# Side-chain replacements in a minibinder against a pentapeptide repeat protein

A tyrosine in a helix near the target's C-terminus offers a binder both an aromatic ring to lean on and a hydroxyl for hydrogen bonding. The target is a pentapeptide repeat protein from Eubacteriales Family XIII. Incertae Sedis, and its partner here is a 77-residue minibinder. All structures and outcomes are computed, and none has been confirmed by experiment.

Target sequence: MNKEFTSDEIINLVAGRDKSERLTIEESAIKDTDLEGCDLTNITFKLCSFENCNLAGADFSGSSISGTLFRECPMHACRFVNTDMTEAIFRDIDLSDSDISGANLYAAVLEDANLDGIIVDENTKWYKQVPPETGAFIAWKCCSELRVVQLLVPREARRVSATRETCRCDKAKVLSIKSIDETVSYDWAQSTVDPDFYYERGKWVEPANGFETDRWKDSSRGIHFFMEREQCIAYQTV

Starting binder: MKPAKLSASEIYKIFKNSPDIDFEKPINEVKLKKKIILDPLEKIDDKIFKVKAIIKDEETKEIQVLILYVIKPEPHV

Co-folded model of the target and the binder:
Amino acid sequence: MNKEFTSDEIINLVAGRDKSERLTIEESAIKDTDLEGCDLTNITFKLCSFENCNLAGADFSGSSISGTLFRECPMHACRFVNTDMTEAIFRDIDLSDSDISGANLYAAVLEDANLDGIIVDENTKWYKQVPPETGAFIAWKCCSELRVVQLLVPREARRVSATRETCRCDKAKVLSIKSIDETVSYDWAQSTVDPDFYYERGKWVEPANGFETDRWKDSSRGIHFFMEREQCIAYQTV
Amino acid sequence: MKPAKLSASEIYKIFKNSPDIDFEKPINEVKLKKKIILDPLEKIDDKIFKVKAIIKDEETKEIQVLILYVIKPEPHV
Repeated sequence: MNKEFTSDEIINLVAGRDKSERLTIEESAIKDTDLEGCDLTNITFKLCSFENCNLAGADFSGSSISGTLFRECPMHACRFVNTDMTEAIFRDIDLSDSDISGANLYAAVLEDANLDGIIVDENTKWYKQVPPETGAFIAWKCCSELRVVQLLVPREARRVSATRETCRCDKAKVLSIKSIDETVSYDWAQSTVDPDFYYERGKWVEPANGFETDRWKDSSRGIHFFMEREQCIAYQTV
Repeated sequence: MKPAKLSASEIYKIFKNSPDIDFEKPINEVKLKKKIILDPLEKIDDKIFKVKAIIKDEETKEIQVLILYVIKPEPHV
């Protein structure tokens, strides 16, 4: 059930909370509220939205903001220490100088966010790119009719990922195309998302629409792949 | 054992891989082992949509409803 908080309602709720218990706010909208430097620690915000809220310097440490949308929110120098940021949307958000040490960013959207000076540590999850930064490697893609394509991504290929297992590159060679149980070999496989694009065994491929170099523009132009064969199969058999 | 319910991330993956989804239509249906209906509730901007995903398990008849934000994908292969 959706709730729209007034500014006074959310400010009073947070300020008056019993910090020995975890406050949970679900499927709620928070708009036009000044929360600069606010202690938003150890709160669960699930599938919420913040719109036109000053959140600069706010502290979300130990909180969850899973699936939460941020729009037109200043968020410079926020703290997200050990924060569940999964599936949160920060498109076009200034996150400069924020601390995401220990945060989980799986499936978070960072497209066009300002990440200058962002602080990460060894416990931050899903911020580092998934594919190897250098060198050639084997990759996998499951195409139409569940035809599993084995790709060689060469040393010179550009390769990026955002916050998910899905990766993309600008060049690959098709090494094999097989059924899931590997009992059938095919000469070609059709892309599930572009029906005019085909992978042909033994041939090099480049993306039909070019390659988007900005890693944070997830689901953008390129040849999409997974590092593990089982990942590409699971992705297509959901 | 994999849960019967789908997460928001799994719904987003289905949306991303379904080229026939048209948010200008009131109802989109994706044919899978579970029947999934995507009902746009609000266009936030040209890239972001608030959607209701209605998932029906055809065997157990259980219905899952999830409201989530999705990003419109760009063409890719």

The binder's first helix lies against that tyrosine, Y235, and near the target's R164. Its strands cover the target's hydrophobic L69, I89 and V109, beside positively charged R71 and R91. Its C-terminal tail reaches the target's F197 and I223. Each variant is built on the running best, initially the starting binder, and compared with it.

## Y69F

The Y69F variant ranks about level with the running best and is not kept. On binder strand 4, tyrosine rests against the target's L69 and I89, whereas phenylalanine meets its S49 and L69. The hydroxyl appears dispensable as long as the ring remains.

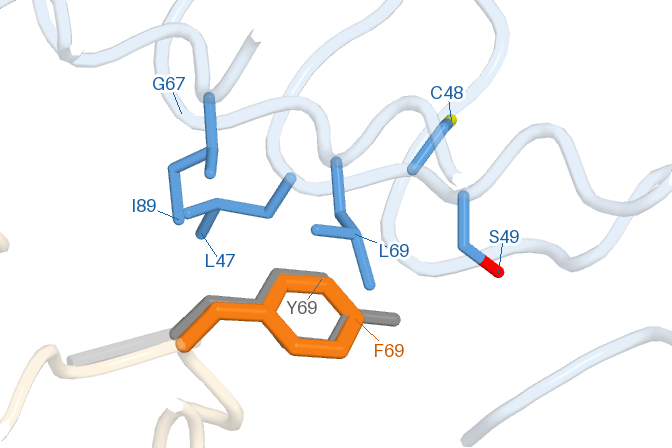
Y69F near target S49, L69 and I89, with the old side chain gray, the new one orange and target residues blue. The close-ups each come from a single predicted structure, whose polar contacts are dashed; a bond that most other predictions lack is treated as absent in the text.

## N17V

Predicted binding is essentially unchanged by N17V, so asparagine stays. Both side chains lean from the binder's helix onto the target's Y235, suggesting that a small residue, polar or not, can supply this contact.

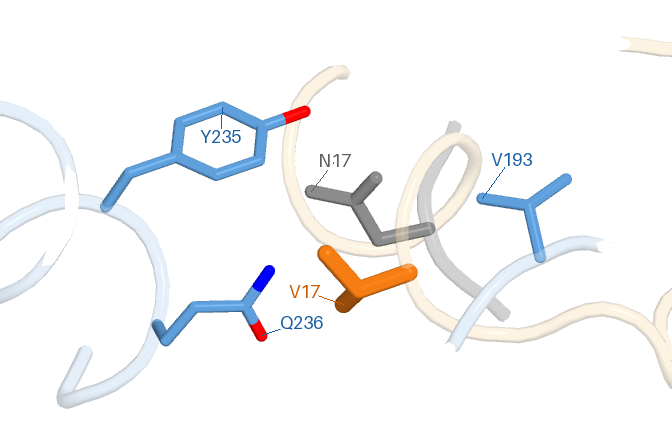
N17V beside target V193, Y235 and Q236.

## D45Y and I67V

Together, D45Y and I67V rank worse. Binder D45, on strand 2, forms a salt bridge with the target's R91, while I67, on strand 4, only grazes the target's E27 and L47. Losing the charge pair is a plausible cause, but the variant cannot be placed reliably on the target.

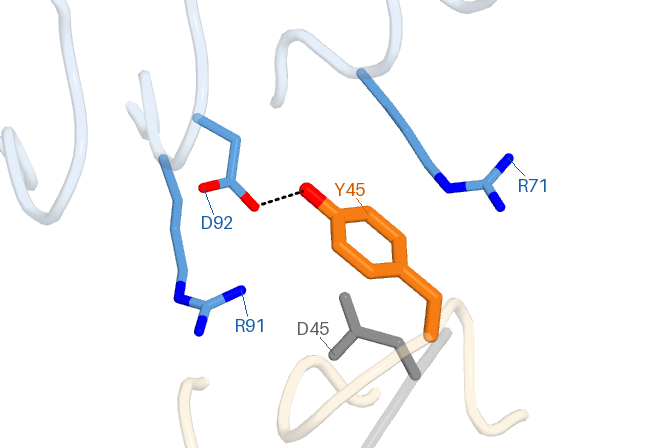
D45Y with target R71, R91 and D92.

## V77P

V77P is expected to hurt. The binder's terminal valine nestles among the target's D194, F197, P207 and I223, and its backbone hydrogen-bonds to target K141, Y199 and G222. The variant's position is uncertain, but proline lacks an amide hydrogen and restricts the backbone, which probably suits this pocket poorly.

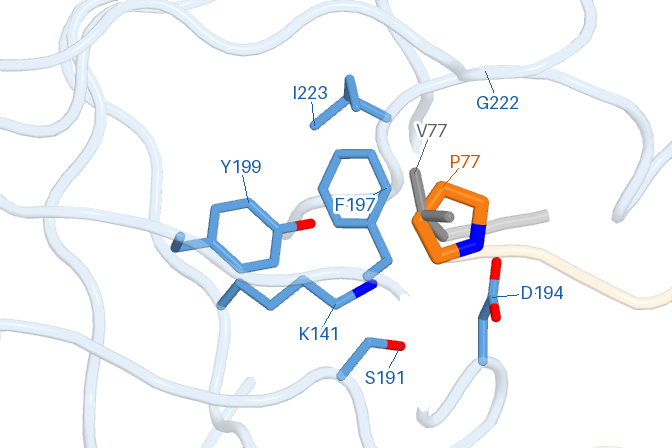
V77P among target K141, F197, Y199, G222 and I223.

## D45G and L66F

With D45G and L66F, predicted binding is weaker. Glycine cannot pair with the target's R91, and phenylalanine adds bulk on strand 4, where leucine just brushes the target's L47. No dependable complex emerges, and either replacement could be responsible.

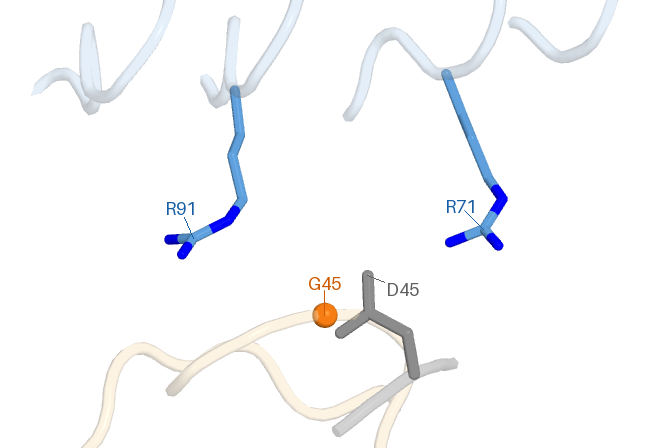
D45G beside target R71 and R91.

## D45Y and H76D

Combining D45Y with H76D also ranks worse. Besides removing the acidic partner of the target's R91, it puts a short acid where the tail histidine lies against target V193 and H224. Both losses could matter, although the new contacts are unresolved.

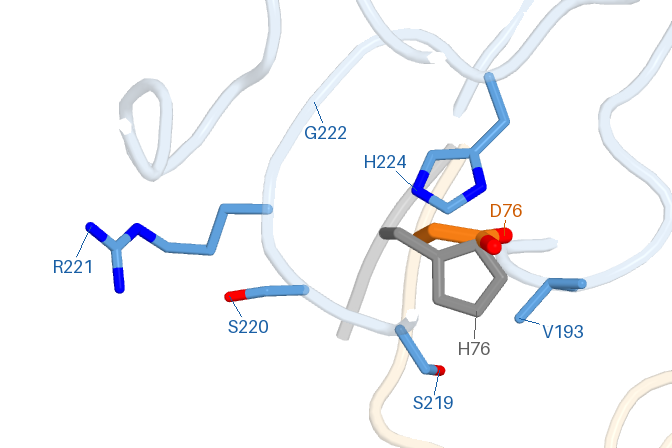
H76D near target V193, R221 and H224.

## I44Y and P75E

The pair I44Y and P75E is expected to hurt. Binder I44, on strand 2, sits against the target's L69 and R71, while tail residue P75 skims its N209, S220 and R221. Tyrosine may crowd the strand contact, or losing proline may loosen the tail, but there is no trustworthy placement to distinguish these possibilities.

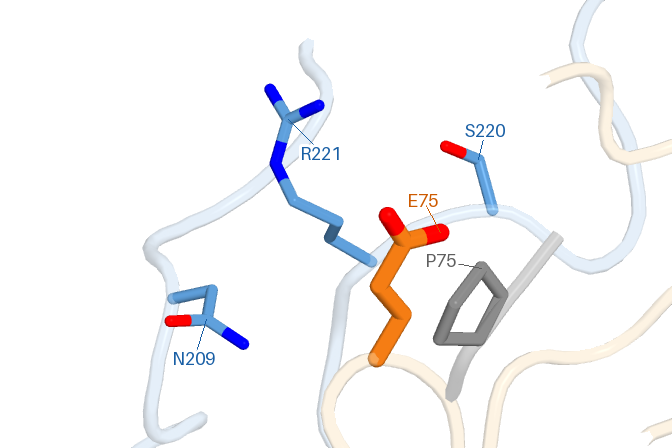
P75E alongside target N209, S220 and R221.

## L68R

L68R leaves the ranking much as it was and is set aside. On strand 4, leucine has only marginal contact with the target's L47, and arginine is similarly peripheral to its L47 and E87. Elsewhere, binder D45 gains a salt bridge to target R71 while binder S9 loses hydrogen bonds, changes that may cancel.

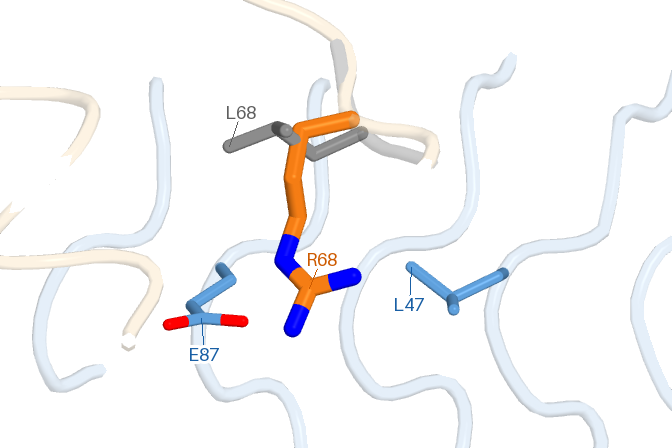
L68R near target L47 and E87.

## K47A and V77M

The variant carrying K47A and V77M has weaker predicted binding. Binder K47, in a loop, lies close to the target's like-charged R91 but forms a salt bridge with its E111, which alanine cannot do. Methionine may also be too long for the terminal valine's pocket. How this variant would sit remains unclear.

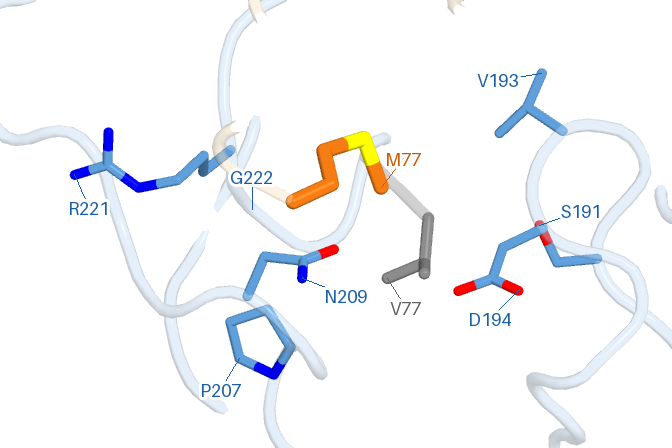
V77M laid onto the earlier design's pose, near target D194, P207 and G222.

## I48Q and H76S

I48Q with H76S ranks worse. Glutamine brings a polar group to strand 3, where isoleucine contacts the target's L69 and R91, and serine removes the ring that meets its V193 and H224. Poorer packing is a reasonable inference, though the modelled arrangement is unreliable.

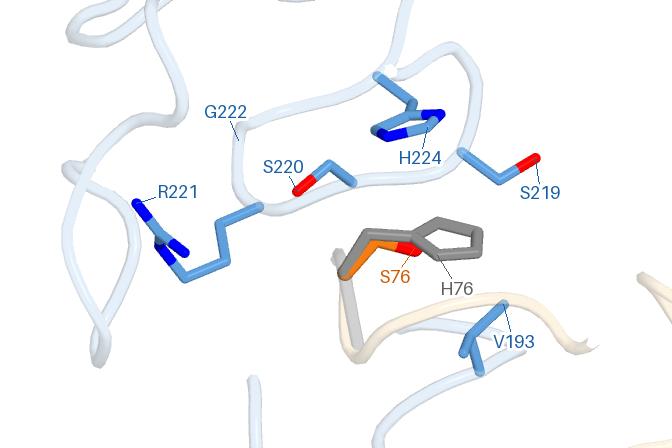
H76S with target V193, R221 and H224.

## K16S and D45E

Predicted binding is weaker after K16S and D45E. Serine shortens the helix side chain that touches the target's S219, while glutamate keeps the charge facing its R91 but lengthens the reach. Charge alone may be insufficient at binder position 45, yet without a settled complex neither replacement can be blamed individually.

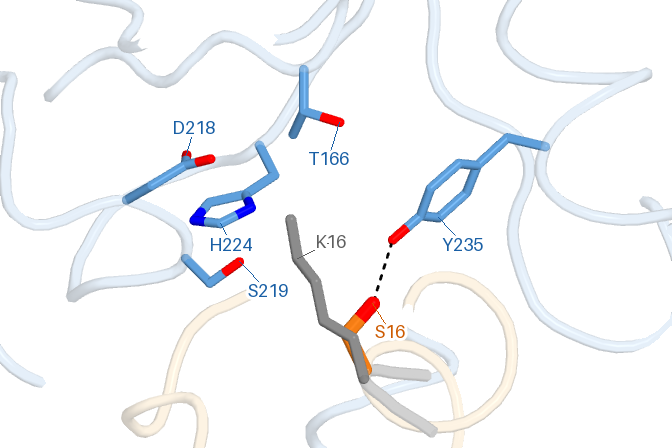
K16S near target D218, S219 and Y235.

## K13N and D45Y

K13N plus D45Y is expected to hurt. The helix gives up the long lysine that lies along the target's Y235, and the acid facing its R91 is again absent. Like every variant altering binder D45, this one finds no convincing position, though each also carries another replacement.

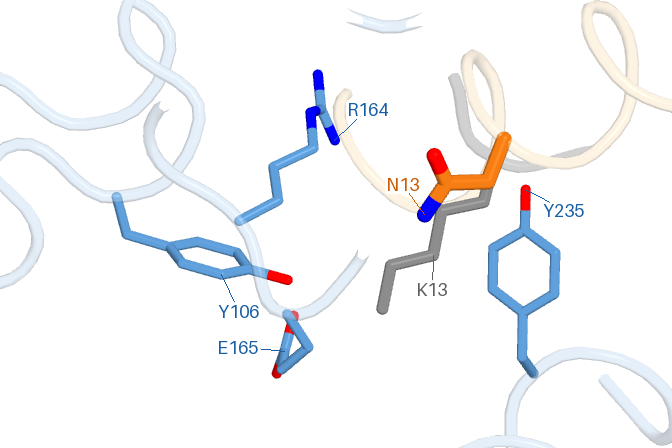
K13N among target Y106, R164, E165 and Y235.

## K16E and I67L

With K16E and I67L, predicted binding is far stronger, and this variant becomes the running best. Where lysine simply rests on the target's S219, glutamate adds a salt bridge to its R164 and hydrogen bonds to its S219 and Y235. Binder L67, like isoleucine before it, stays at the fringe of the interface. Charge complementarity with target R164 is the likelier explanation, although the replacements are not tested separately.

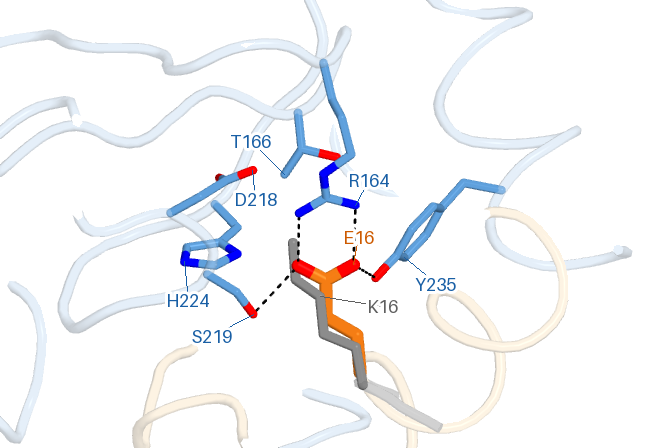
K16E with target R164, S219 and Y235.

## L67T and E74Q

Adding L67T and E74Q ranks better, and both carry forward. Threonine turns a glancing contact into backbone and side-chain hydrogen bonds with the target's E27. In the tail, glutamine retains the backbone pairing with target S219 and gains a hydrogen bond to target S220. Either set of polar contacts, or both, may account for the gain.

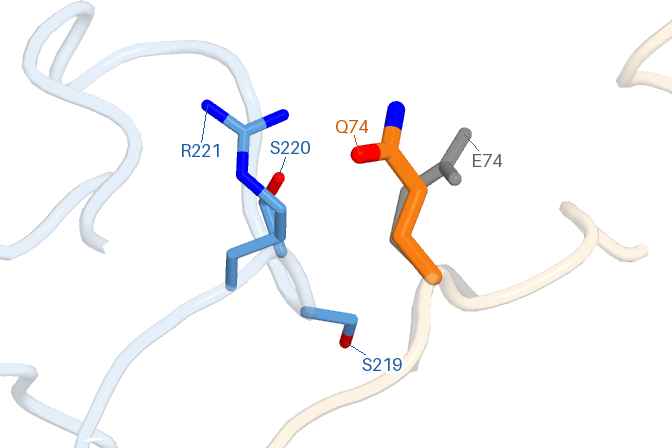
E74Q beside target S219, S220 and R221.

## L32V

L32V weakens predicted binding. Leucine extends from a binder loop to the target's terminal V238, which the shorter valine scarcely reaches. That loss of hydrophobic contact may explain the result, along with distant changes such as binder T67 losing its backbone hydrogen bond to target E27.

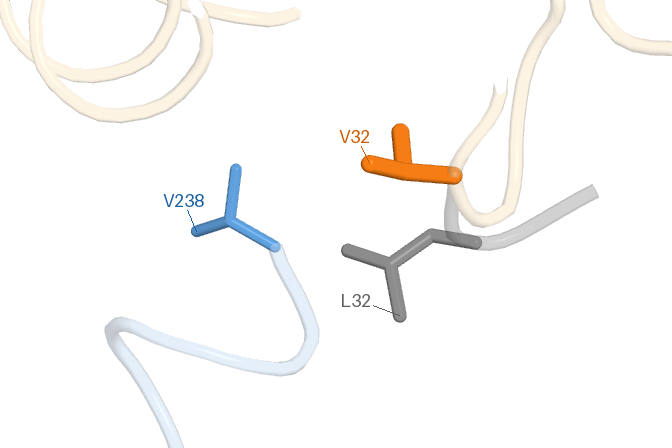
L32V near target V238, with the old binder laid onto the new pose.

## E16R and P75Q

The E16R and P75Q variant ranks worse. Arginine still contacts the target's Y235, but it replaces the salt bridge to target R164 with neighboring positive charges. Binder Q75 gains a backbone hydrogen bond to target R221, which proline only skirts. Repulsion plausibly outweighs that addition, though a cost from losing proline cannot be excluded.

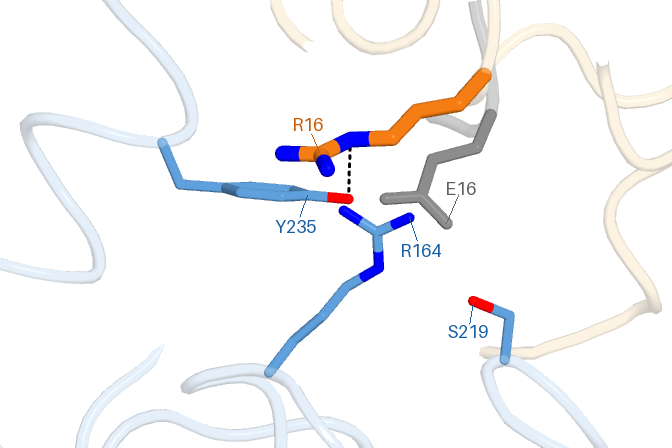
E16R beside target R164, S219 and Y235.

## I48L

I48L is expected to help and joins the running best. Leucine keeps the strand 3 contact with the target's L69 but no longer presses on its R91. The neighboring binder K47 also loses its close approach to that arginine, so the differently branched side chain may indirectly relieve repulsion.

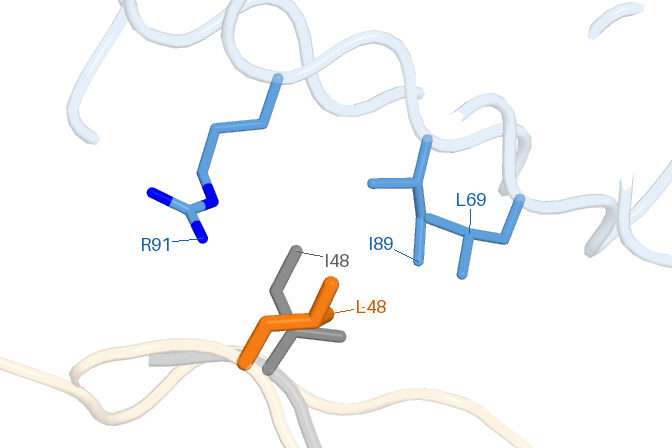
I48L with target L69, I89 and R91.

## K16E, I48L, I67T and E74Q together

The best design overall carries these replacements, ranks far better than the start and has a confidently predicted interface.

Final binder: MKPAKLSASEIYKIFENSPDIDFEKPINEVKLKKKIILDPLEKIDDKLFKVKAIIKDEETKEIQVLTLYVIKPQPHV

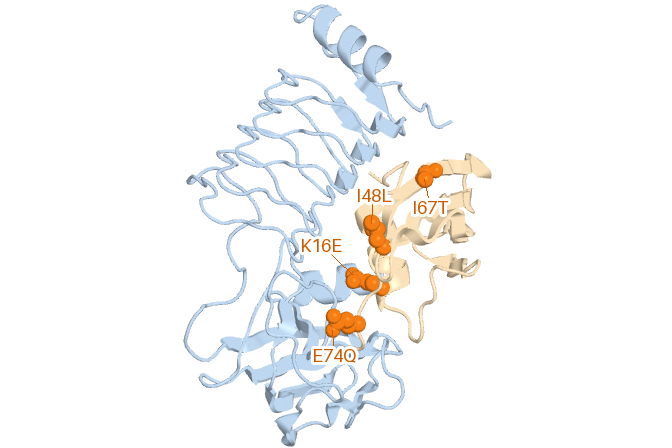
The whole final complex, with the target pale blue, the binder pale orange and side chains that differ from the start as orange spheres.

Along the binder's helix, the predictions favor glutamate at position 16, where it can engage the target's R164, S219 and Y235. Nearby, binder position 32 does better with leucine than valine, apparently to reach target V238.

On the binder's strands, they favor aspartate at 45 opposite target R91, with leucine at 48 and an aromatic ring at 69 over target L69. Threonine at binder position 67, facing target E27, is favored jointly with glutamine at 74. The preferred tail ends in proline, histidine and valine, with the valine filling the pocket by target F197 and I223 and its backbone available for hydrogen bonds.

The predictions argue most directly against proline at binder position 77 and shortening the leucine at 32. Less certainly, because the evidence comes from paired replacements, they discourage a positive charge at binder position 16, a polar residue at 48, and replacing the binder's D45, P75 or H76.